Minibinder substitutions against a Bacillota DNA topoisomerase I

The target was DNA topoisomerase I from Bacillota, possibly a single domain of it, with the sequence: MEKIEIKDEPAGEDCEVCGSPMVIKMGRYGKFMACSNFPDCRNTKAIVKSIGVKCPKCNDGDVVERKSKKNRVFYGCSKYPECDFISWDKPIGRDCPKCNQYLVENKKGKTTQVICSNCDYKEAAQNNIFIS

The starting minibinder had the sequence: SRRFLNEMERRVIRRYERPRRRFIRIVRREGVDVNDERDIDRFMRRIRGEIDRRFERLLERVFDELGDHRDEYYQDMFNMLYWMLFEIIRRLNQ

Every structure and binding outcome described here was predicted by computation rather than measured.

The first candidate, Glu72→Tyr in the binder's third helix, was a far better predicted binder than the start. Glutamate had rested against target Phe74 and Tyr80. Tyrosine kept those neighbours, added target Arg66, Gly76 and Ile86, and hydrogen-bonded to the backbone of target Cys77, while its own backbone bonded to Arg66. The binder also shifted on the target. This partly hydrophobic site probably suited a ring with a polar tip better than a charged carboxylate. The candidate became the baseline, the design on which further substitutions were made and judged.

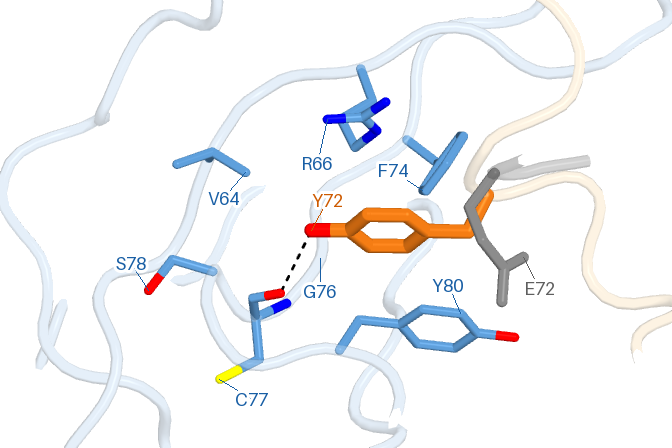
Binder Glu72→Tyr, with the old side chain gray, the new one orange, and target residues including Arg66, Phe74, Cys77 and Tyr80 blue. In every panel, a dashed line is a polar contact in that particular model; the text follows the consensus of the predictions, so the two can differ.

Asp52→Glu/Gln75→Tyr was predicted to be very damaging. In the baseline, Asp52 in the second helix formed a salt bridge with target Arg28. Binder Gln75, in the third, lay against target Tyr29 and Lys67 and hydrogen-bonded to target Asn71 and the Ser68 backbone. The candidate could not be placed reliably on the target, so neither substitution could be singled out.

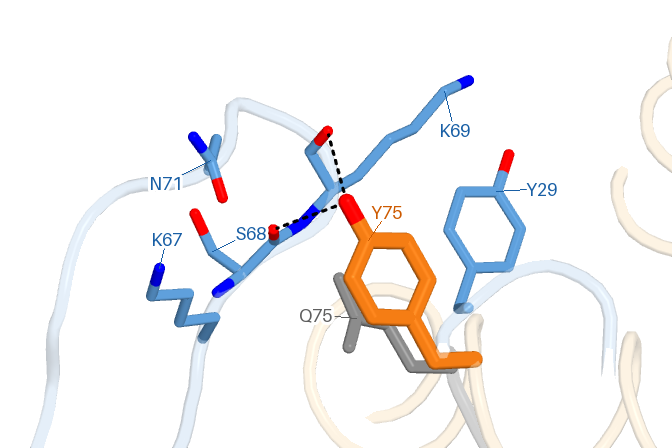
Binder Gln75→Tyr among target Tyr29, Lys67, Ser68 and Asn71.

With Gln75→Ile alone, predicted binding was much weaker, and no dependable complex emerged. Isoleucine branches close to the backbone and has no polar group, so it presumably could not replace glutamine's hydrogen bonds to target Ser68 and Asn71.

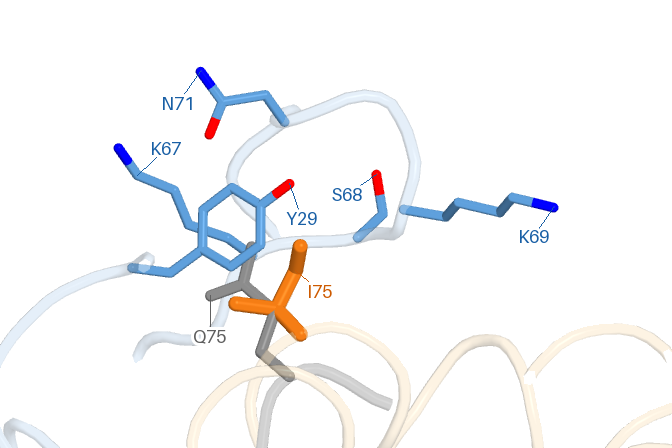
Binder Gln75→Ile beside target Tyr29, Ser68 and Asn71.

Phe4→Leu/Arg48→Gln gave a far poorer predicted binder. Phe4, in the first helix, had leaned on target Pro81, whereas leucine found no lasting partner. Arg48, in the second helix, had lain against target Arg28 despite their like charges, and glutamine only grazed it. Binder Arg2 also lost its bonds to target Glu16 and Asn43. Any relief of repulsion apparently failed to offset these losses.

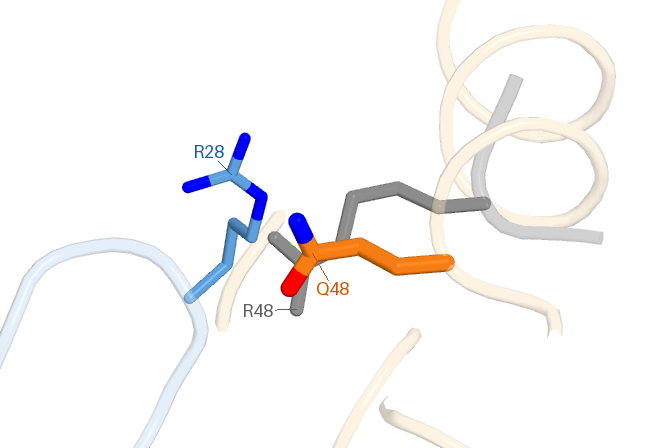
Binder Arg48→Gln next to target Arg28.

Glu9→Arg/Trp83→Tyr was predicted to be tolerated, but offered no gain and was not kept. In the first helix, Glu9 had only brushed target Asn43 and Thr44, while arginine hydrogen-bonded to the former and to the backbone of the latter. In the third helix, tyrosine preserved tryptophan's packing against target Lys25, Phe32, Ala34 and Phe38 but did not reach Arg42 or Thr44. A gain and a loss may have cancelled.

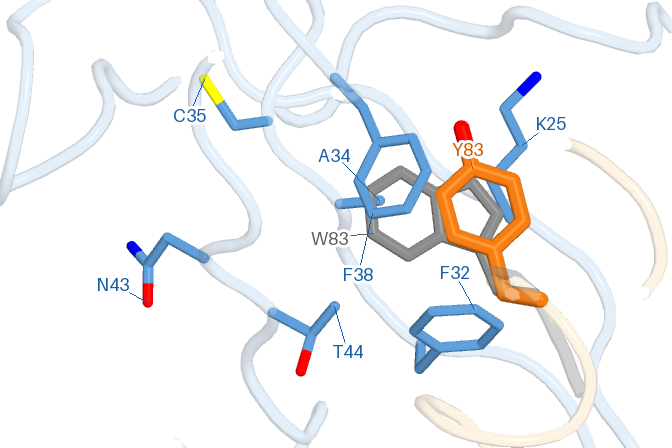
Binder Trp83→Tyr with target Lys25, Phe32, Ala34 and Phe38.

Tyr73→Val, near the start of the third helix, was expected to hurt badly. Tyrosine had both packed against target Tyr80 and hydrogen-bonded to its backbone. Valine kept only the packing, and the binder moved, pulling its Phe4 off target Pro81. A short, branched side chain was probably a poor replacement for an aromatic ring here, and valine is also less comfortable in a helix.

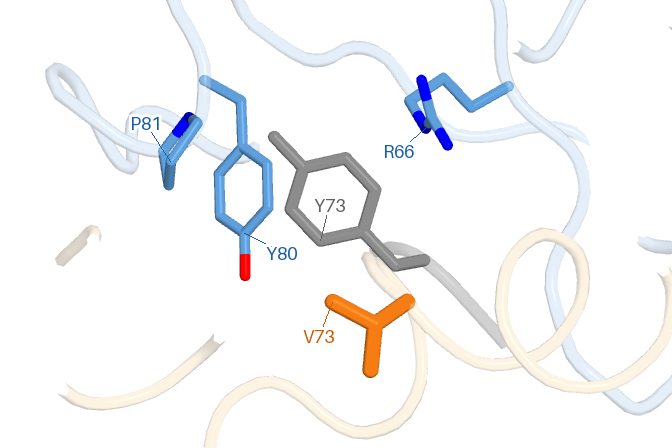
Binder Tyr73→Val near target Arg66, Tyr80 and Pro81.

At the neighbouring position, Tyr74→Gln made predicted binding much weaker. Glutamine retained tyrosine's contact with target Lys69 and even added target Tyr29, so the local contacts did not explain the result. The binder shifted, however, separating its Ile13 from target Arg42 and its Glu60 from target Lys69. The ring may have helped to set the binder's orientation.

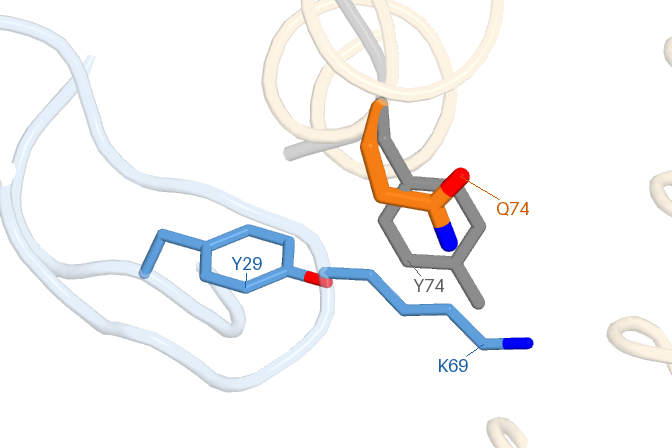
Binder Tyr74→Gln with target Tyr29 and Lys69.

Ser1→Glu/Asp52→Lys was predicted to be very harmful. At the binder's amino terminus, serine had hydrogen-bonded to target Tyr80 and Glu82, while glutamate kept only the bond from its backbone to Glu82. Lys52 gave up the salt bridge to target Arg28 and found nothing steady in its place. Each substitution brought like charges near one another, so either could have contributed.

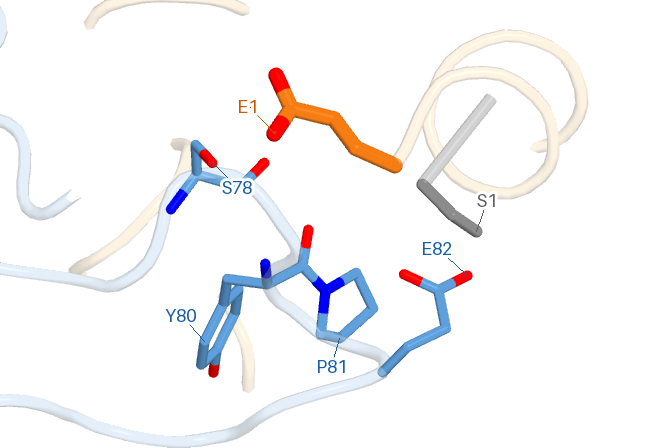
Binder Ser1→Glu near target Ser78, Tyr80, Pro81 and Glu82.

The Asp71→Ser/Gln75→Asn candidate was a much poorer predicted binder, with no trustworthy placement. Asp71, in the loop before the third helix, had sat against target Ser68 and Lys69. Asparagine retains glutamine's amide on a shorter arm and may have fallen short of target Ser68 and Asn71, although its effect could not be separated from the loop change.

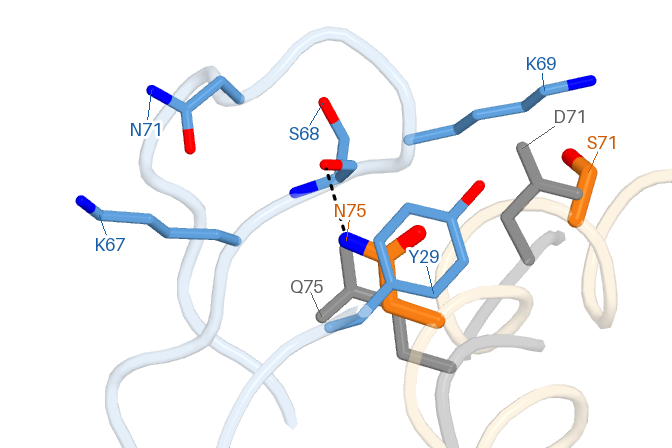
Binder Asp71→Ser/Gln75→Asn alongside target Tyr29, Ser68, Lys69 and Asn71.

For Asp52→Pro/Asp68→Thr, predicted binding was far weaker and the arrangement of the complex uncertain. Asp52 had paired with target Arg28, and Asp68 in the loop had touched and hydrogen-bonded to target Tyr80. Proline cannot form a salt bridge and tends to disrupt helices, which made it a plausible but unproven cause.

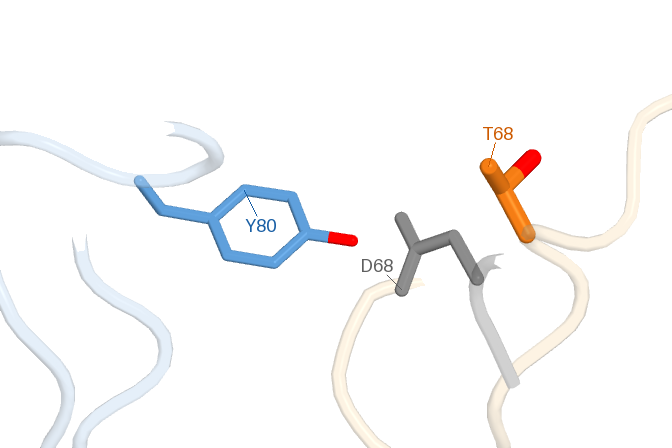
Binder Asp68→Thr beside target Tyr80.

Asn79→His/Tyr82→Gln, midway along the third helix, was predicted to be severely damaging. Asn79 had nestled against target Gly27, Tyr29 and Phe32 and hydrogen-bonded to the backbone of target Arg28 and Tyr29, while binder Tyr82 lay on Arg28. The candidate had no credible docked position. Bonds to a backbone demand close geometry that histidine may not have met, though losing the tyrosine ring could also have mattered.

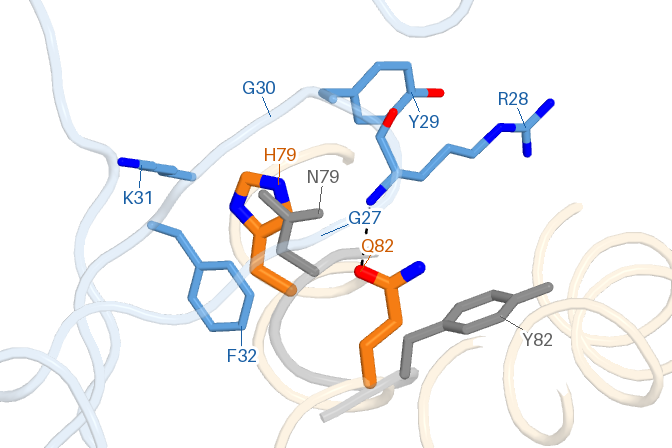
Binder Asn79→His/Tyr82→Gln along the target stretch from Gly27 to Phe32.

Ile13→Lys/Tyr72→Met was expected to hurt greatly, and left the binder's position in doubt. Ile13 in the first helix had touched target Arg42, where lysine would introduce a like charge. Methionine lacked both the ring that had lain against target Phe74 and Tyr80 and the hydroxyl for the Cys77 backbone. Either change might have been responsible.

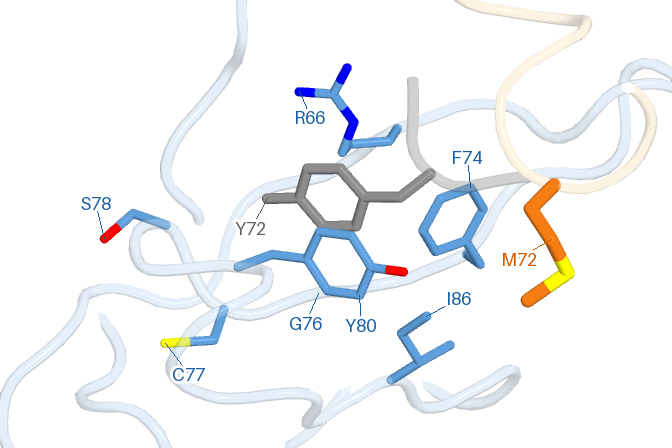
Binder Tyr72→Met, overlaid on the baseline's pose, with target Arg66, Phe74, Cys77 and Tyr80.

Asp68→Tyr/Trp83→Lys produced a far poorer predicted binder that could not be docked with confidence. It replaced the aspartate bonded to target Tyr80 and put a charge where tryptophan had covered target Phe32, Ala34 and Phe38. That hydrophobic patch seemed an unlikely home for lysine, but neither substitution was tested alone.

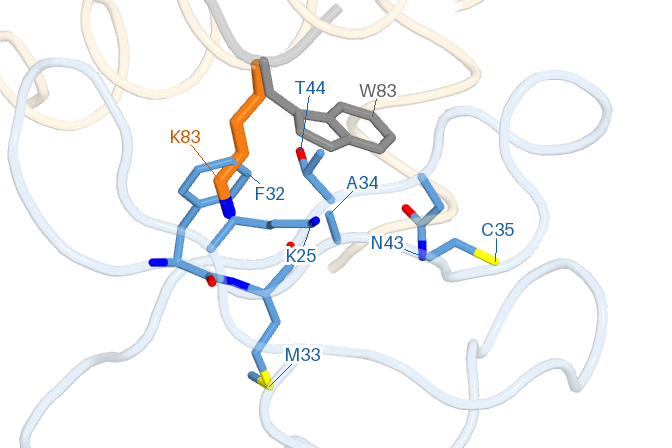
Binder Trp83→Lys, overlaid on the baseline's pose, with target Lys25, Phe32, Ala34 and Thr44.

Asp68→Val/Ile88→Asp was predicted to be advantageous. In the loop, valine gave up aspartate's hydrogen bond to target Tyr80 but packed against both Tyr80 and Pro81, whose rings suit a nonpolar partner. Late in the third helix, Ile88 had made no consistent contact, whereas aspartate formed a salt bridge with target Arg42. Binder His69 also gained contacts with target Tyr80 and Ile86. The benefit could have come from either substitution, and both entered the baseline.

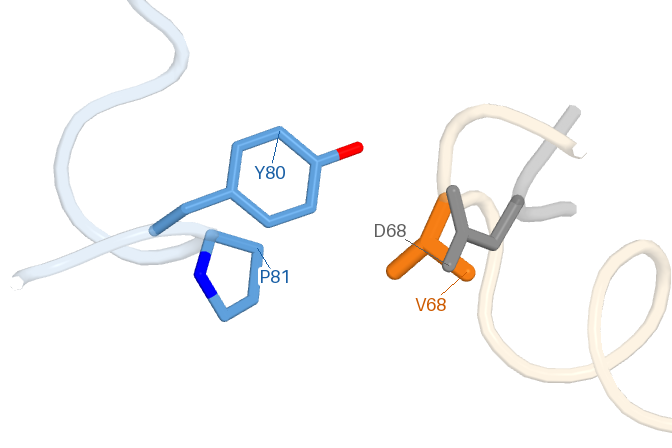
Binder Asp68→Val with target Tyr80 and Pro81.

Tyr73→Phe/Gln75→Tyr was predicted to be harmless but no better, and was not retained. Phenylalanine lost the hydrogen bond to the target Tyr80 backbone yet packed against Tyr80 and Pro81, suggesting, alongside the valine result, that the ring mattered more than the hydroxyl. Tyr75 reproduced glutamine's hydrogen bonds to target Ser68 and Asn71. The earlier failure involving Tyr75 may therefore have reflected the accompanying Asp52→Glu or the different surrounding sequence.

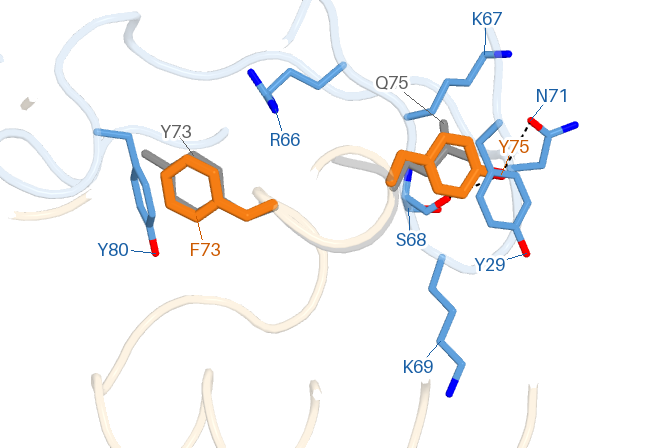
Binder Tyr73→Phe/Gln75→Tyr among target Tyr29, Ser68, Asn71 and Tyr80.

Arg2→Tyr/Trp83→Met left predicted binding about the same, and the baseline stood. In the first helix, position 2 exchanged contact with target Glu16 for Val17. Methionine, like tyrosine before it, covered target Lys25, Phe32, Ala34 and Phe38 without reaching Arg42 or Thr44. This patch appeared to need hydrophobic bulk more than tryptophan specifically.

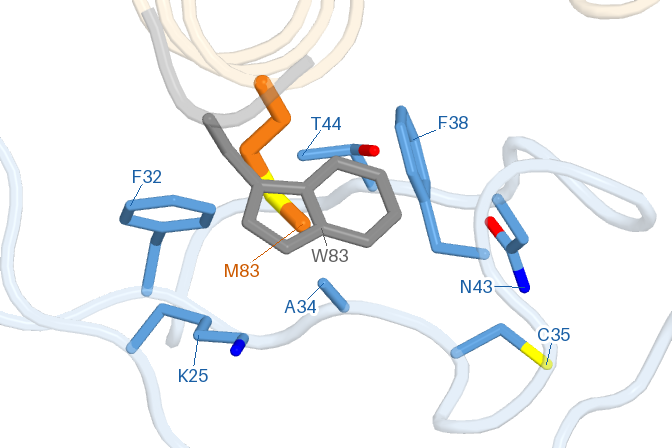
Binder Trp83→Met facing target Lys25, Phe32, Ala34 and Phe38.

With Glu9→Lys/Phe78→Met, predicted binding was stronger. Lysine kept a hydrogen bond to the target Thr44 backbone and turned simple contact with target Asn43 into a hydrogen bond. In the third helix, methionine held on to target Tyr29 but lost phenylalanine's contact with Arg28, and binder Tyr74 gained a hydrogen bond to target Tyr29. The added bonds may explain the improvement, although Arg9 had bonded similarly in a candidate with no net gain. Both substitutions were carried forward.

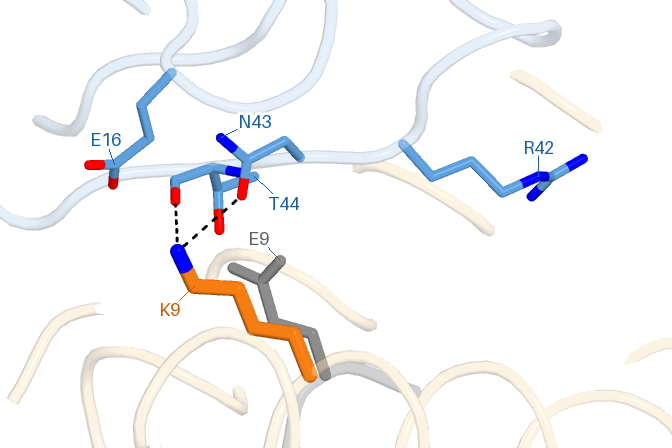
Binder Glu9→Lys near target Glu16, Arg42, Asn43 and Thr44.

Ser1→Gly was predicted to be tolerated, without improving on the baseline. Serine by now only skimmed target Ser78, Lys79, Tyr80 and Glu82, and glycine bonded to Glu82 through its backbone. The side chain seemed dispensable, but serine stayed.

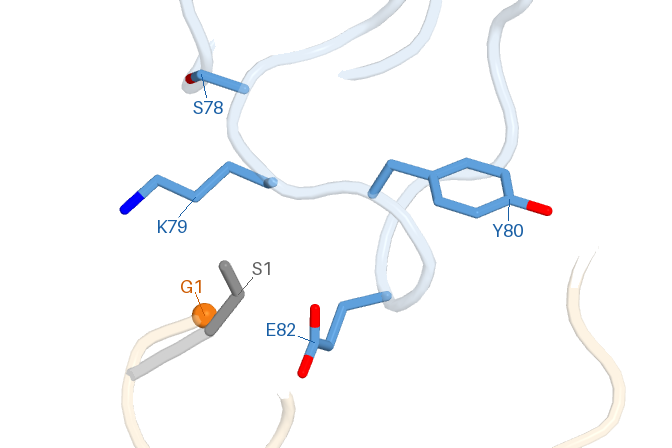
Binder Ser1→Gly beside target Ser78, Lys79, Tyr80 and Glu82.

Phe4→Leu/Ile13→Val made little difference to predicted binding and was not adopted. The smaller side chains still reached the same target residues, Pro81 and Arg42 respectively. This cast suspicion on Arg48→Gln in the earlier pairing with Leu4, although the baseline had since changed.

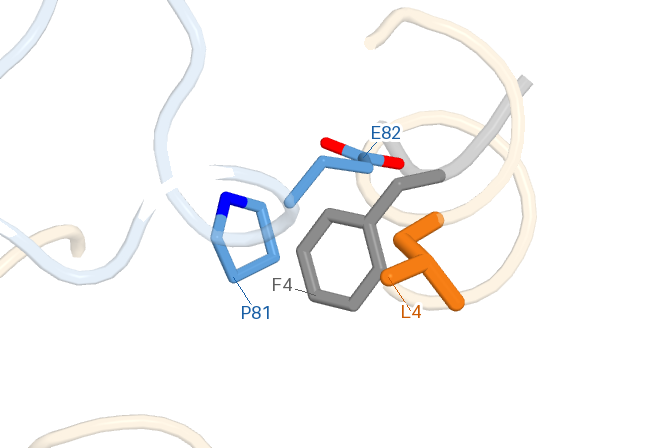
Binder Phe4→Leu next to target Pro81 and Glu82.

The best design overall carried Glu9→Lys/Asp68→Val/Glu72→Tyr/Phe78→Met/Ile88→Asp. It was a far better predicted binder than the start, with a confidently modelled interface. Its sequence was: SRRFLNEMKRRVIRRYERPRRRFIRIVRREGVDVNDERDIDRFMRRIRGEIDRRFERLLERVFDELGVHRDYYYQDMMNMLYWMLFEDIRRLNQ

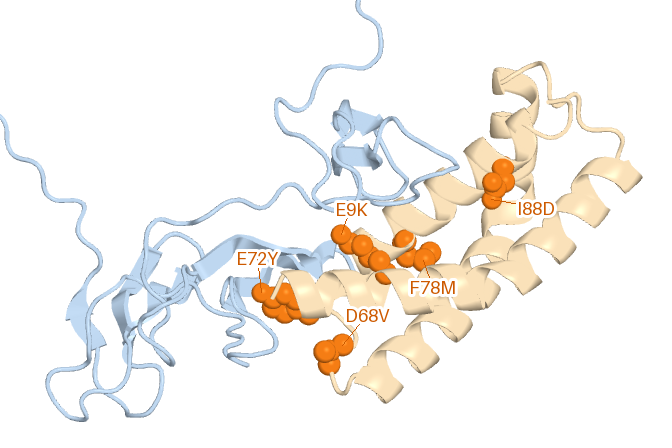
The whole final complex, with the target pale blue, the binder pale orange and side chains that differ from the start shown as orange spheres.

The predictions favored an interface carried by the binder's third helix. The clearest preference was for tyrosine at position 72, with its ring among target Arg66, Phe74, Tyr80 and Ile86 and its hydroxyl reaching the Cys77 backbone. They also favored aromatic rings at binder positions 73 and 74, and a side chain at 75 able to hydrogen-bond to target Ser68 and Asn71, as glutamine and, in one setting, tyrosine did. Binder position 83 accepted tryptophan, tyrosine or methionine over target Phe32, Ala34 and Phe38, while binder Asn79 and Tyr82 appeared best left in place against the target loop around Arg28.

Around that core, on the less direct evidence of paired substitutions, the predictions favored binder Asp52 and Asp88 opposite target Arg28 and Arg42, binder Val68 against target Tyr80 and Pro81, binder Lys9 beside target Asn43 and Thr44, and binder Met78 on target Tyr29. The clearest things to avoid in the binder were glutamate at 72, valine at 73, glutamine at 74 and isoleucine at 75. More tentatively, the predictions argued against replacing Arg48 or Asp52, shortening Gln75, or putting a charge at position 83.